Cys26 sits on a helix of the target, a TetR-like C-terminal domain-containing protein from Streptococcus agalactiae, where it forms a nonpolar patch with Val25 and Phe27. The binder is a nanobody of 122 residues.

Target sequence: LYEEVILKEMLSYMYTNKEIIKSFVCFFPNIYNIIKDYIKGMIIHSDIPDLEKQLETAYQIPYSFALDIYISTIESIILNWIDNDFTEEPEEIAKYITSVVRI

Starting nanobody: QVQLVETGGGLVQAGGSLRLSCAASGNINSFDNMGWYRQAPGKQRELVAAITKNGVTLYADSVQGRFTISRDNAKNAVYLQMNSLTPEDTAVYFCNARKIRLSQGGRVYDYWGQGTQVTVSS

A model of the two together, with the target as the first chain:
């Protein structure tokens, strides 16, 4: 529930600003790190209830490993979306994320 | 694989104008930007101008206001209009196509033409 809200907010923000993001990628390749920091920040500062327990339950490994996999999987999907010019709607990307990361 | 072929270089007097053309074998919309770089003897290759697939442009400070980059998607070509040329503009000019893959760690793929000589006489 909270995961879906956070993802939708983040993805919708990026989609609304897709032309600006594409321009920055083209001229400032270091934007890669800024995009990753944004994604990580949205997840870590999201106040998802019991995130540690949810991740350990979903992934069956210690929190620090589970968190890294969770964030990296979301990053990979979003970075691919940007590379493909934001072709999919945010709702479709959210479905891709929830299909492969369940908490 | 893309091939880029520059034309339009040559010798021109200071104050003159020259128009470079870059013909591409592949669809130029498949790249994140196209650009012109130049290299004078003994110097590093430097960006002159770049244009995104959406038409946003960037210019080196040294050419701002004198040079204009443009693209023609129908002809699959990129152009550099160079006005008010000075001897300091003398260099080999290279066409560039750039693809950026954020999903691959921000990896940059550059494709280069063979270059065309521009010589500006005083």

Numbering runs sequentially along each chain, not by an antibody scheme. Initially, all three binding loops (CDR1, CDR2 and CDR3) touch target Cys26. All structures here are computed rather than measured, as is every verdict on whether a mutation strengthens binding, weakens it or leaves it alone. Each step mutates the template, the best design so far, and only advantageous steps are carried forward.

## Step 1: position 102

Q: What does mutating Leu102 to Met in CDR3 do?

A: It is predicted to be advantageous and enters the template. Like leucine, methionine lies against target Val25, Tyr32 and Leu79, with a backbone hydrogen bond to Asp83, but it trades target Ile82 for Ile31. Its flexible chain may fit this hydrophobic surface better, outweighing binder Asn54's lost hydrogen bond to target Glu19.

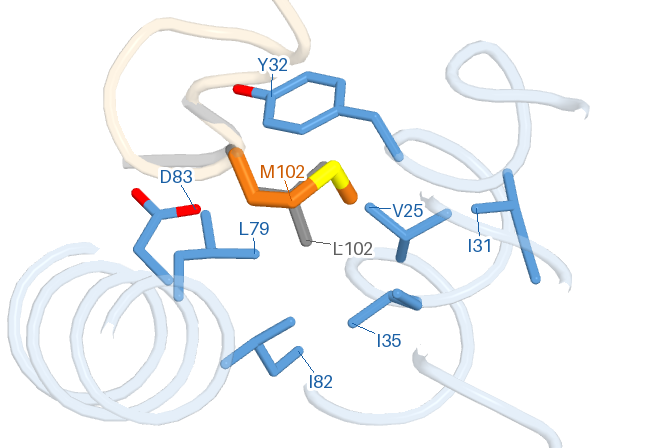
Leu102 (gray) to Met (orange), with target Val25, Ile31, Tyr32, Leu79, Ile82 and Asp83 in blue. Throughout, dashed lines are the polar contacts of just the one model drawn; the text goes by what most predictions agree on, which may be fewer bonds.

## Step 2: position 103

Q: How does Ser103 to Asn in CDR3 fare?

A: The predicted effect is negative. Asparagine keeps the hydrogen bonds to target Asp83 and replaces packing against target Asn80 with another. However, binder Asp32 loses its salt bridge to target Lys22, suggesting that the larger side chain shifts the nanobody.

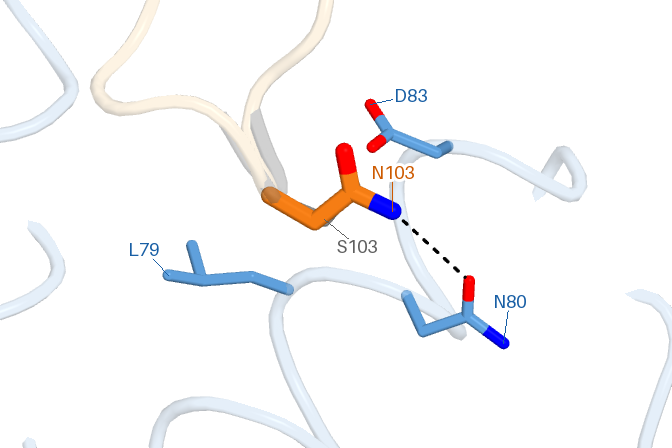
Ser103 to Asn, with target Leu79, Asn80 and Asp83.

## Step 3: position 101

Q: What follows from Arg101 to Tyr in CDR3?

A: The mutation is predicted to be tolerated, and the template stands. Both side chains only graze target Asp83 here, so little seems at stake, although binder Val56 loses contact with target Phe27.

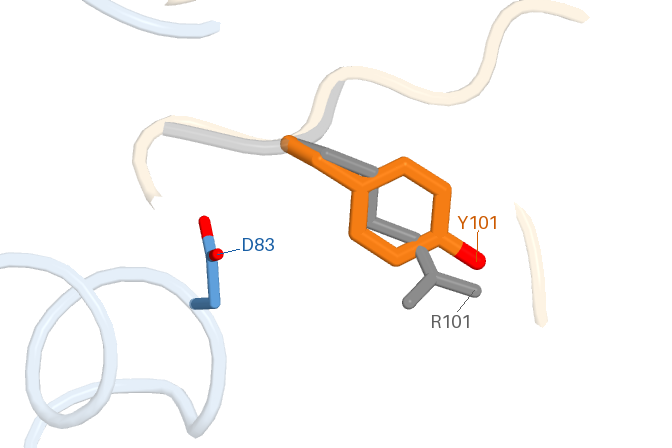
Arg101 to Tyr, beside target Asp83.

## Step 4: positions 52 and 53

Q: What if CDR2 takes both Thr52 to Tyr and Lys53 to Met?

A: The pair is predicted to be severely damaging. In the template, Thr52 rests on target Cys26 and Phe27, and Lys53 forms a salt bridge with target Asp85. The mutant cannot be placed reliably, so crowding and lost charge are only possible causes.

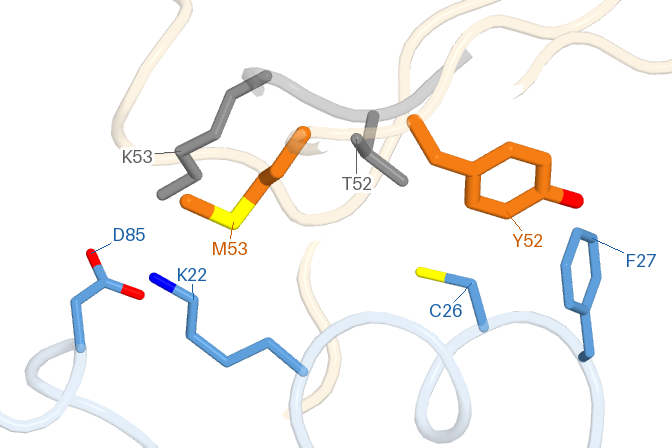
Thr52 to Tyr and Lys53 to Met, with target Lys22, Cys26, Phe27 and Asp85.

## Step 5: position 100

Q: What is the effect of Ile100 to Met in CDR3?

A: It is predicted to be damaging. Isoleucine covers target Val25 and Cys26, whereas methionine keeps only Val25, perhaps for want of a branch near the backbone. Binder Asn54 regains its bond to target Glu19, but binder Asp32 loses its bridge to target Lys22.

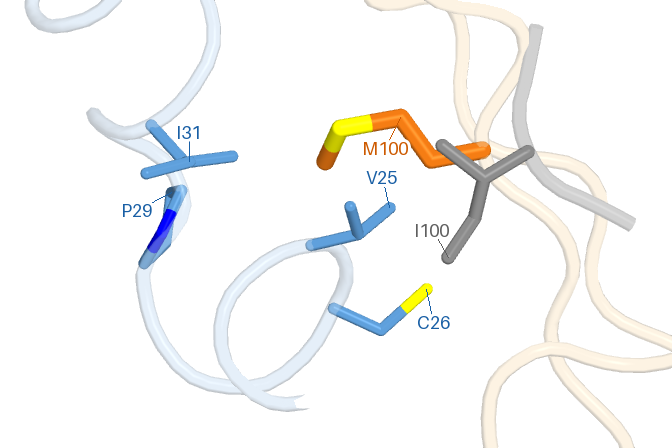
Ile100 to Met, with target Val25, Cys26, Pro29 and Ile31.

## Step 6: positions 32 and 105

Q: How do Asp32 to Val in CDR1 and Gly105 to Phe in CDR3 fare together?

A: Their predicted effect is strongly negative. Valine removes the charge that pairs with target Lys22, and phenylalanine adds bulk where glycine skims target Tyr32. No dependable model of the complex emerges, and neither mutation can be singled out.

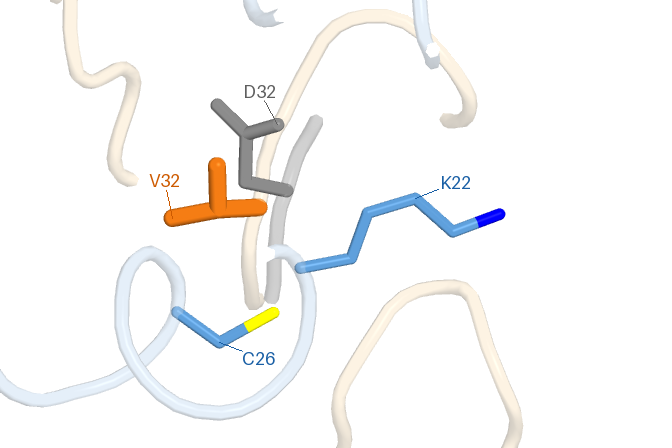
Asp32 to Val, near target Lys22 and Cys26.

## Step 7: position 105

Q: What does Gly105 to Val do alone?

A: It is predicted to be highly damaging. Valine presses against target Tyr32, which glycine hardly reaches. Added contact does not explain the setback, but the loop may need glycine's small size or backbone freedom.

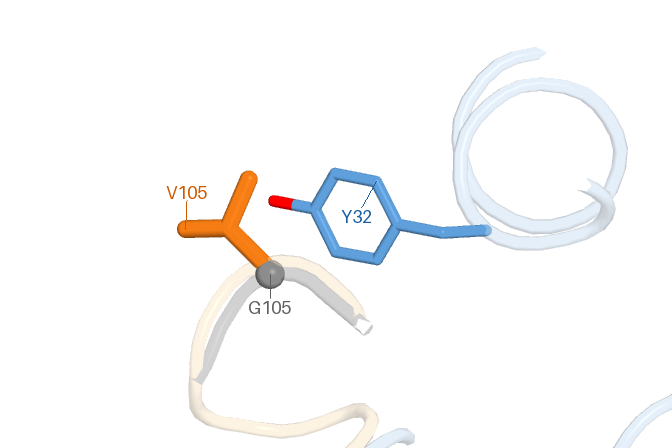
Gly105 to Val, beside target Tyr32.

## Step 8: position 53

Q: How does the template respond to Lys53 to Arg in CDR2?

A: The predicted effect is neutral, so lysine stays. Arginine preserves the salt bridge to target Asp85 while approaching the like charge of target Lys22. Either positive side chain appears to serve.

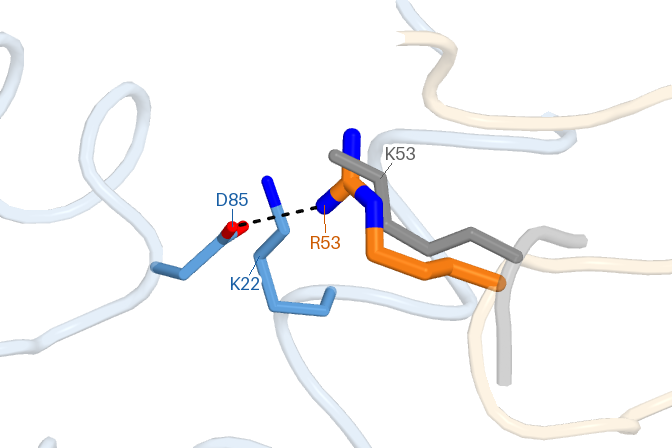
Lys53 to Arg, with target Lys22 and Asp85.

## Step 9: position 50

Q: What comes of Ala50 to Gly in CDR2?

A: Glycine is predicted to be tolerated, but is not adopted. Both residues make only glancing contact with target Phe27, and binder Val56 slips off that ring at no evident cost.

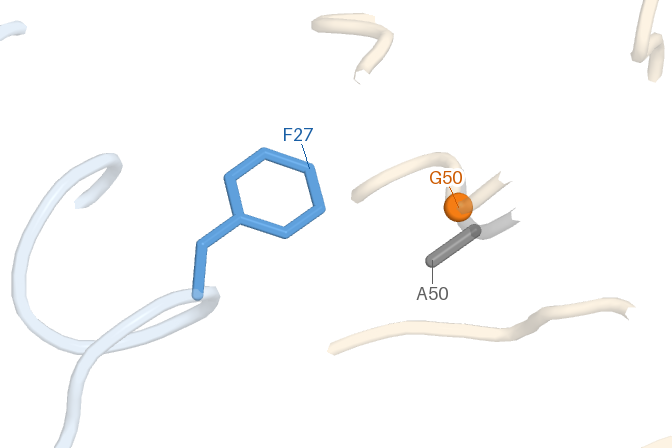
Ala50 to Gly, near target Phe27.

## Step 10: positions 54 and 58

Q: What happens with Asn54 to Ser plus Leu58 to Lys in CDR2?

A: The predicted effect is positive, and both join the template. Serine brushes target Glu19, where asparagine has no stable partner. Lysine lies on target Phe27 as leucine does, and binder Asn33 gains packing against target Cys26. A positive charge can suit an aromatic ring, but neither mutation is tested alone.

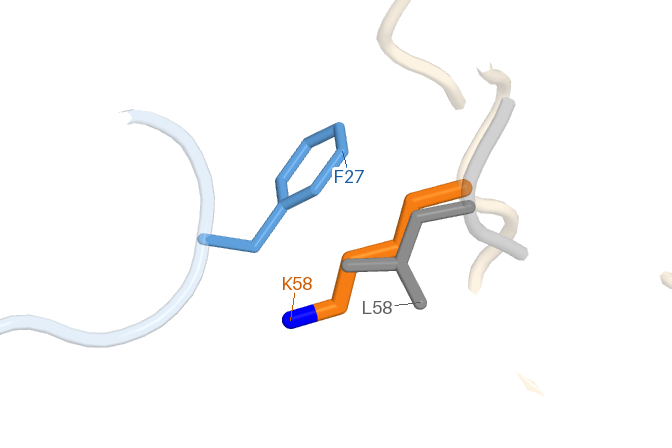
Leu58 to Lys, beside target Phe27.

## Step 11: positions 52 and 53

Q: What about Thr52 to Pro with Lys53 to Phe?

A: This combination is predicted to be very damaging. Proline still meets target Cys26 and Phe27, but phenylalanine gives up the salt bridge to target Asp85 and finds no lasting contact. Binder Asn33 also loses its hydrogen bond to the target Cys26 backbone. Lost charge, a stiffened loop or both could be responsible.

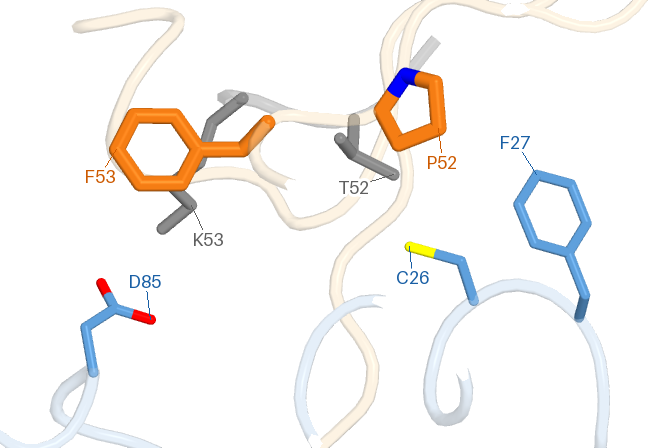
Thr52 to Pro and Lys53 to Phe, with target Cys26, Phe27 and Asp85.

## Step 12: position 105

Q: How does Gly105 to Thr in CDR3 turn out?

A: Its predicted effect is negative. Threonine settles against target Tyr32, and binder Ser54 gains a hydrogen bond to target Glu19, so the contacts offer no explanation. Like valine, threonine branches near the backbone and may strain the loop.

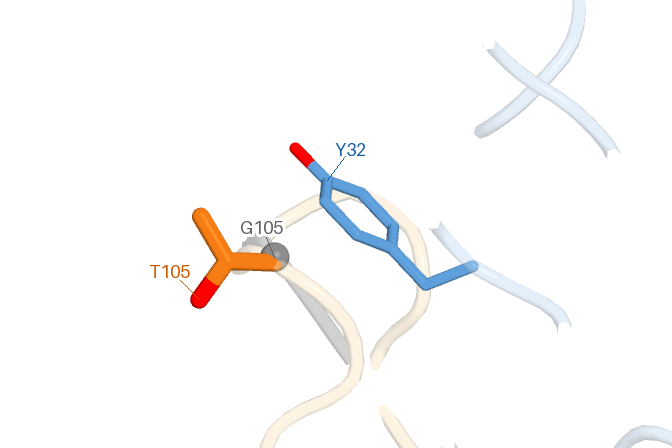
Gly105 to Thr, beside target Tyr32.

## Step 13: position 100

Q: What does Ile100 to Arg in CDR3 bring?

A: The predicted effect is sharply negative. Arginine touches target Val25 and hydrogen-bonds to its backbone, but leaves Cys26. Binder Asp32 and Met102 gain contact with target Cys26 and Ile35, respectively, yet a long, charged side chain seems ill suited to this nonpolar patch.

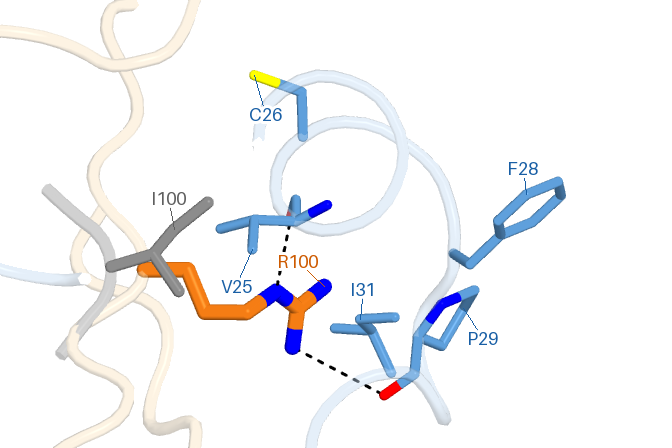
Ile100 to Arg, with target Val25, Cys26, Phe28, Pro29 and Ile31.

## Step 14: position 32

Q: What results from Asp32 to Trp in CDR1?

A: Tryptophan is predicted to be severely damaging. It spreads over target Lys22, Val25, Cys26 and Ile82 but forfeits the salt bridge to Lys22. Target Cys26 also loses its hydrogen bond from binder Asn33 and its contact with binder Ile100, as though the ring displaces its neighbors.

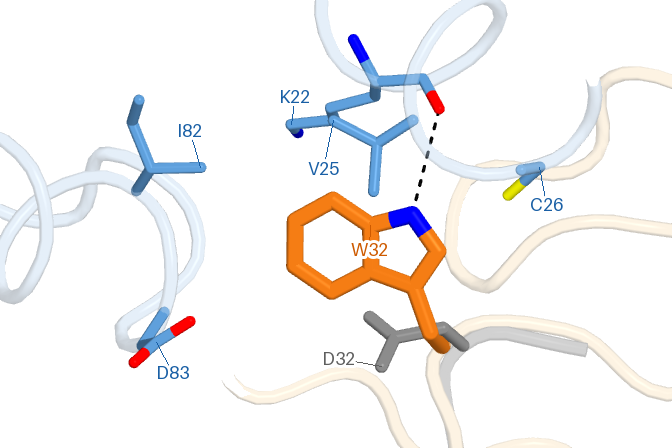
Asp32 to Trp, with target Lys22, Val25, Cys26, Ile82 and Asp83.

## Step 15: positions 58 and 101

Q: How do Lys58 to Arg in CDR2 and Arg101 to Pro in CDR3 combine?

A: Together they have a strongly negative predicted effect. In this template, Lys58 leans on target Phe27 and Arg101 forms a salt bridge with target Asp83. Proline removes that charge and might distort CDR3, but the mutant's placement is too uncertain to confirm this, and either mutation could contribute.

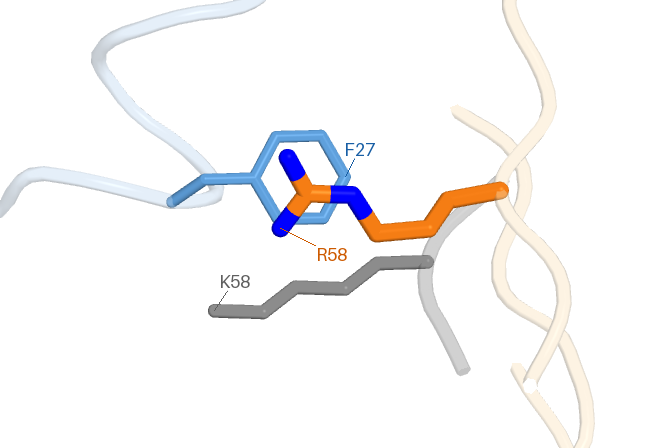
Lys58 to Arg, near target Phe27.

## Step 16: positions 58 and 106

Q: What if Lys58 to Ser in CDR2 accompanies Gly106 to Leu in CDR3?

A: The pair is predicted to be highly damaging. Serine still contacts target Phe27, and leucine engages target Pro29 and Tyr32, where glycine only grazes the latter. Binder Met102 shifts from target Ile31 to Ile35 and Ile82. CDR3 may be pushed out of place, though losing lysine could also matter.

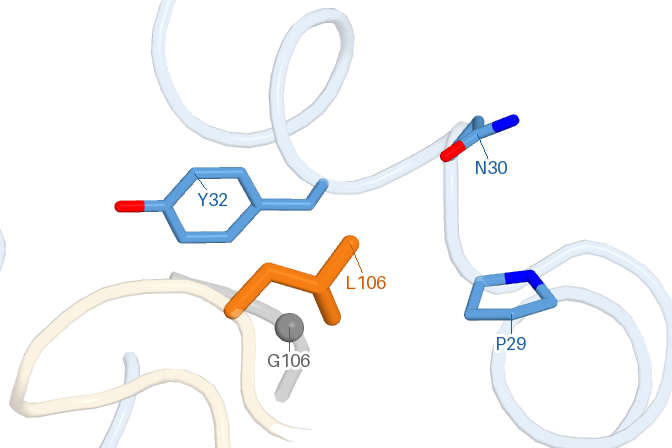
Gly106 to Leu, with target Pro29, Asn30 and Tyr32.

## Step 17: position 100

Q: How does Ile100 to Leu in CDR3 fare?

A: It is predicted to be very damaging. Leucine holds target Val25 but not Cys26, whose backbone also loses its hydrogen bond from binder Asn33. The two side chains are isomers, so shape probably matters beyond hydrophobicity.

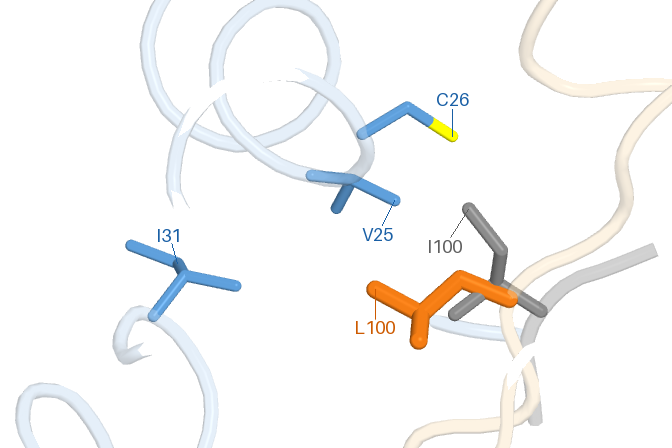
Ile100 to Leu, with target Val25, Cys26 and Ile31.

## Step 18: positions 33 and 102

Q: What follows from Asn33 to Ser in CDR1 with Met102 to Leu in CDR3?

A: The pair is predicted to be tolerated, leaving the template unchanged. Serine drops the hydrogen bond to target Cys26 and scarcely touches it, while leucine exchanges target Ile31 for Ile82. New packing by binder Ala50 on target Phe27 and binder Ser103 on target Asn80 may offset the losses.

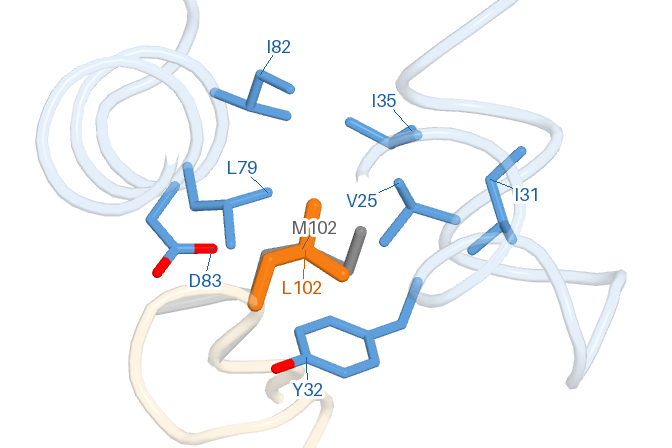
Met102 to Leu, with target Val25, Ile31, Tyr32, Leu79, Ile82 and Asp83.

## Step 19: position 33

Q: What does Asn33 to Asp in CDR1 do?

A: It is predicted to be advantageous and is kept. Aspartate stays against target Cys26 but lacks asparagine's hydrogen bond to that backbone. Binder Arg98 now supplies one, and binder Ala50 closes on target Phe27. The new negative charge may help position Arg98.

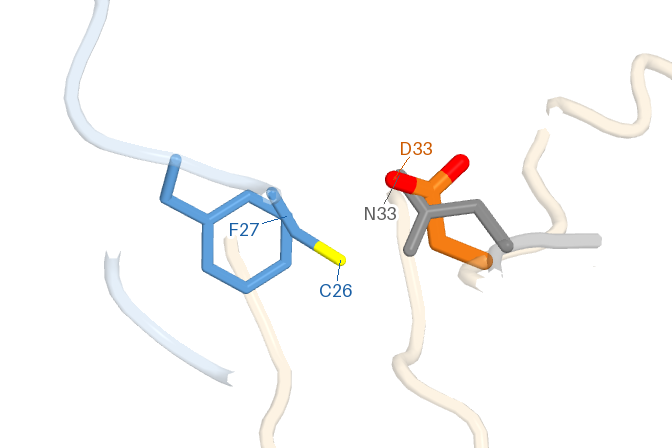
Asn33 to Asp, with target Cys26 and Phe27.

## What the target wants

The best design comes from step 19 and carries Asn33 to Asp, Asn54 to Ser, Leu58 to Lys and Leu102 to Met. Its predicted binding is far better than the starting nanobody's, and its interface is modelled with confidence.

Final nanobody: QVQLVETGGGLVQAGGSLRLSCAASGNINSFDDMGWYRQAPGKQRELVAAITKSGVTKYADSVQGRFTISRDNAKNAVYLQMNSLTPEDTAVYFCNARKIRMSQGGRVYDYWGQGTQVTVSS

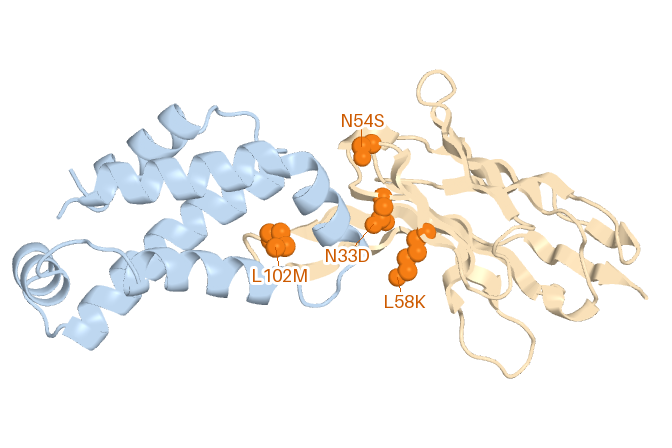
The final complex, with the target pale blue, the binder pale orange and the mutated side chains as orange spheres.

The predictions favor close-fitting cover of target Val25, Cys26 and Phe27. On the binder, that means isoleucine at 100, where all three replacements lose target Cys26, and aspartate at 33, with Arg98 bonding to the target backbone. Binder Ala50, Thr52, Val56 and Lys58 surround target Phe27, although the evidence for Lys58 is shared with Ser54.

Beside this patch, the models prefer flexible, hydrophobic methionine at binder position 102 and small, polar serine at 103, both hydrogen-bonded to target Asp83. They also favor complementary charges: an acid at binder position 32 for target Lys22, and lysine or arginine at 53 for target Asp85. Binder position 50 accepts glycine, and 101 accepts tyrosine.

The predictions argue against replacing binder Gly105 or Ile100, or putting a bulky ring at 32. Tyrosine or proline at 52, uncharged residues at 53, proline at 101 and leucine at 106 are suspect, though seen only in pairs. Extra contact alone is a poor guide here, since several larger side chains touch more of the target yet weaken predicted binding.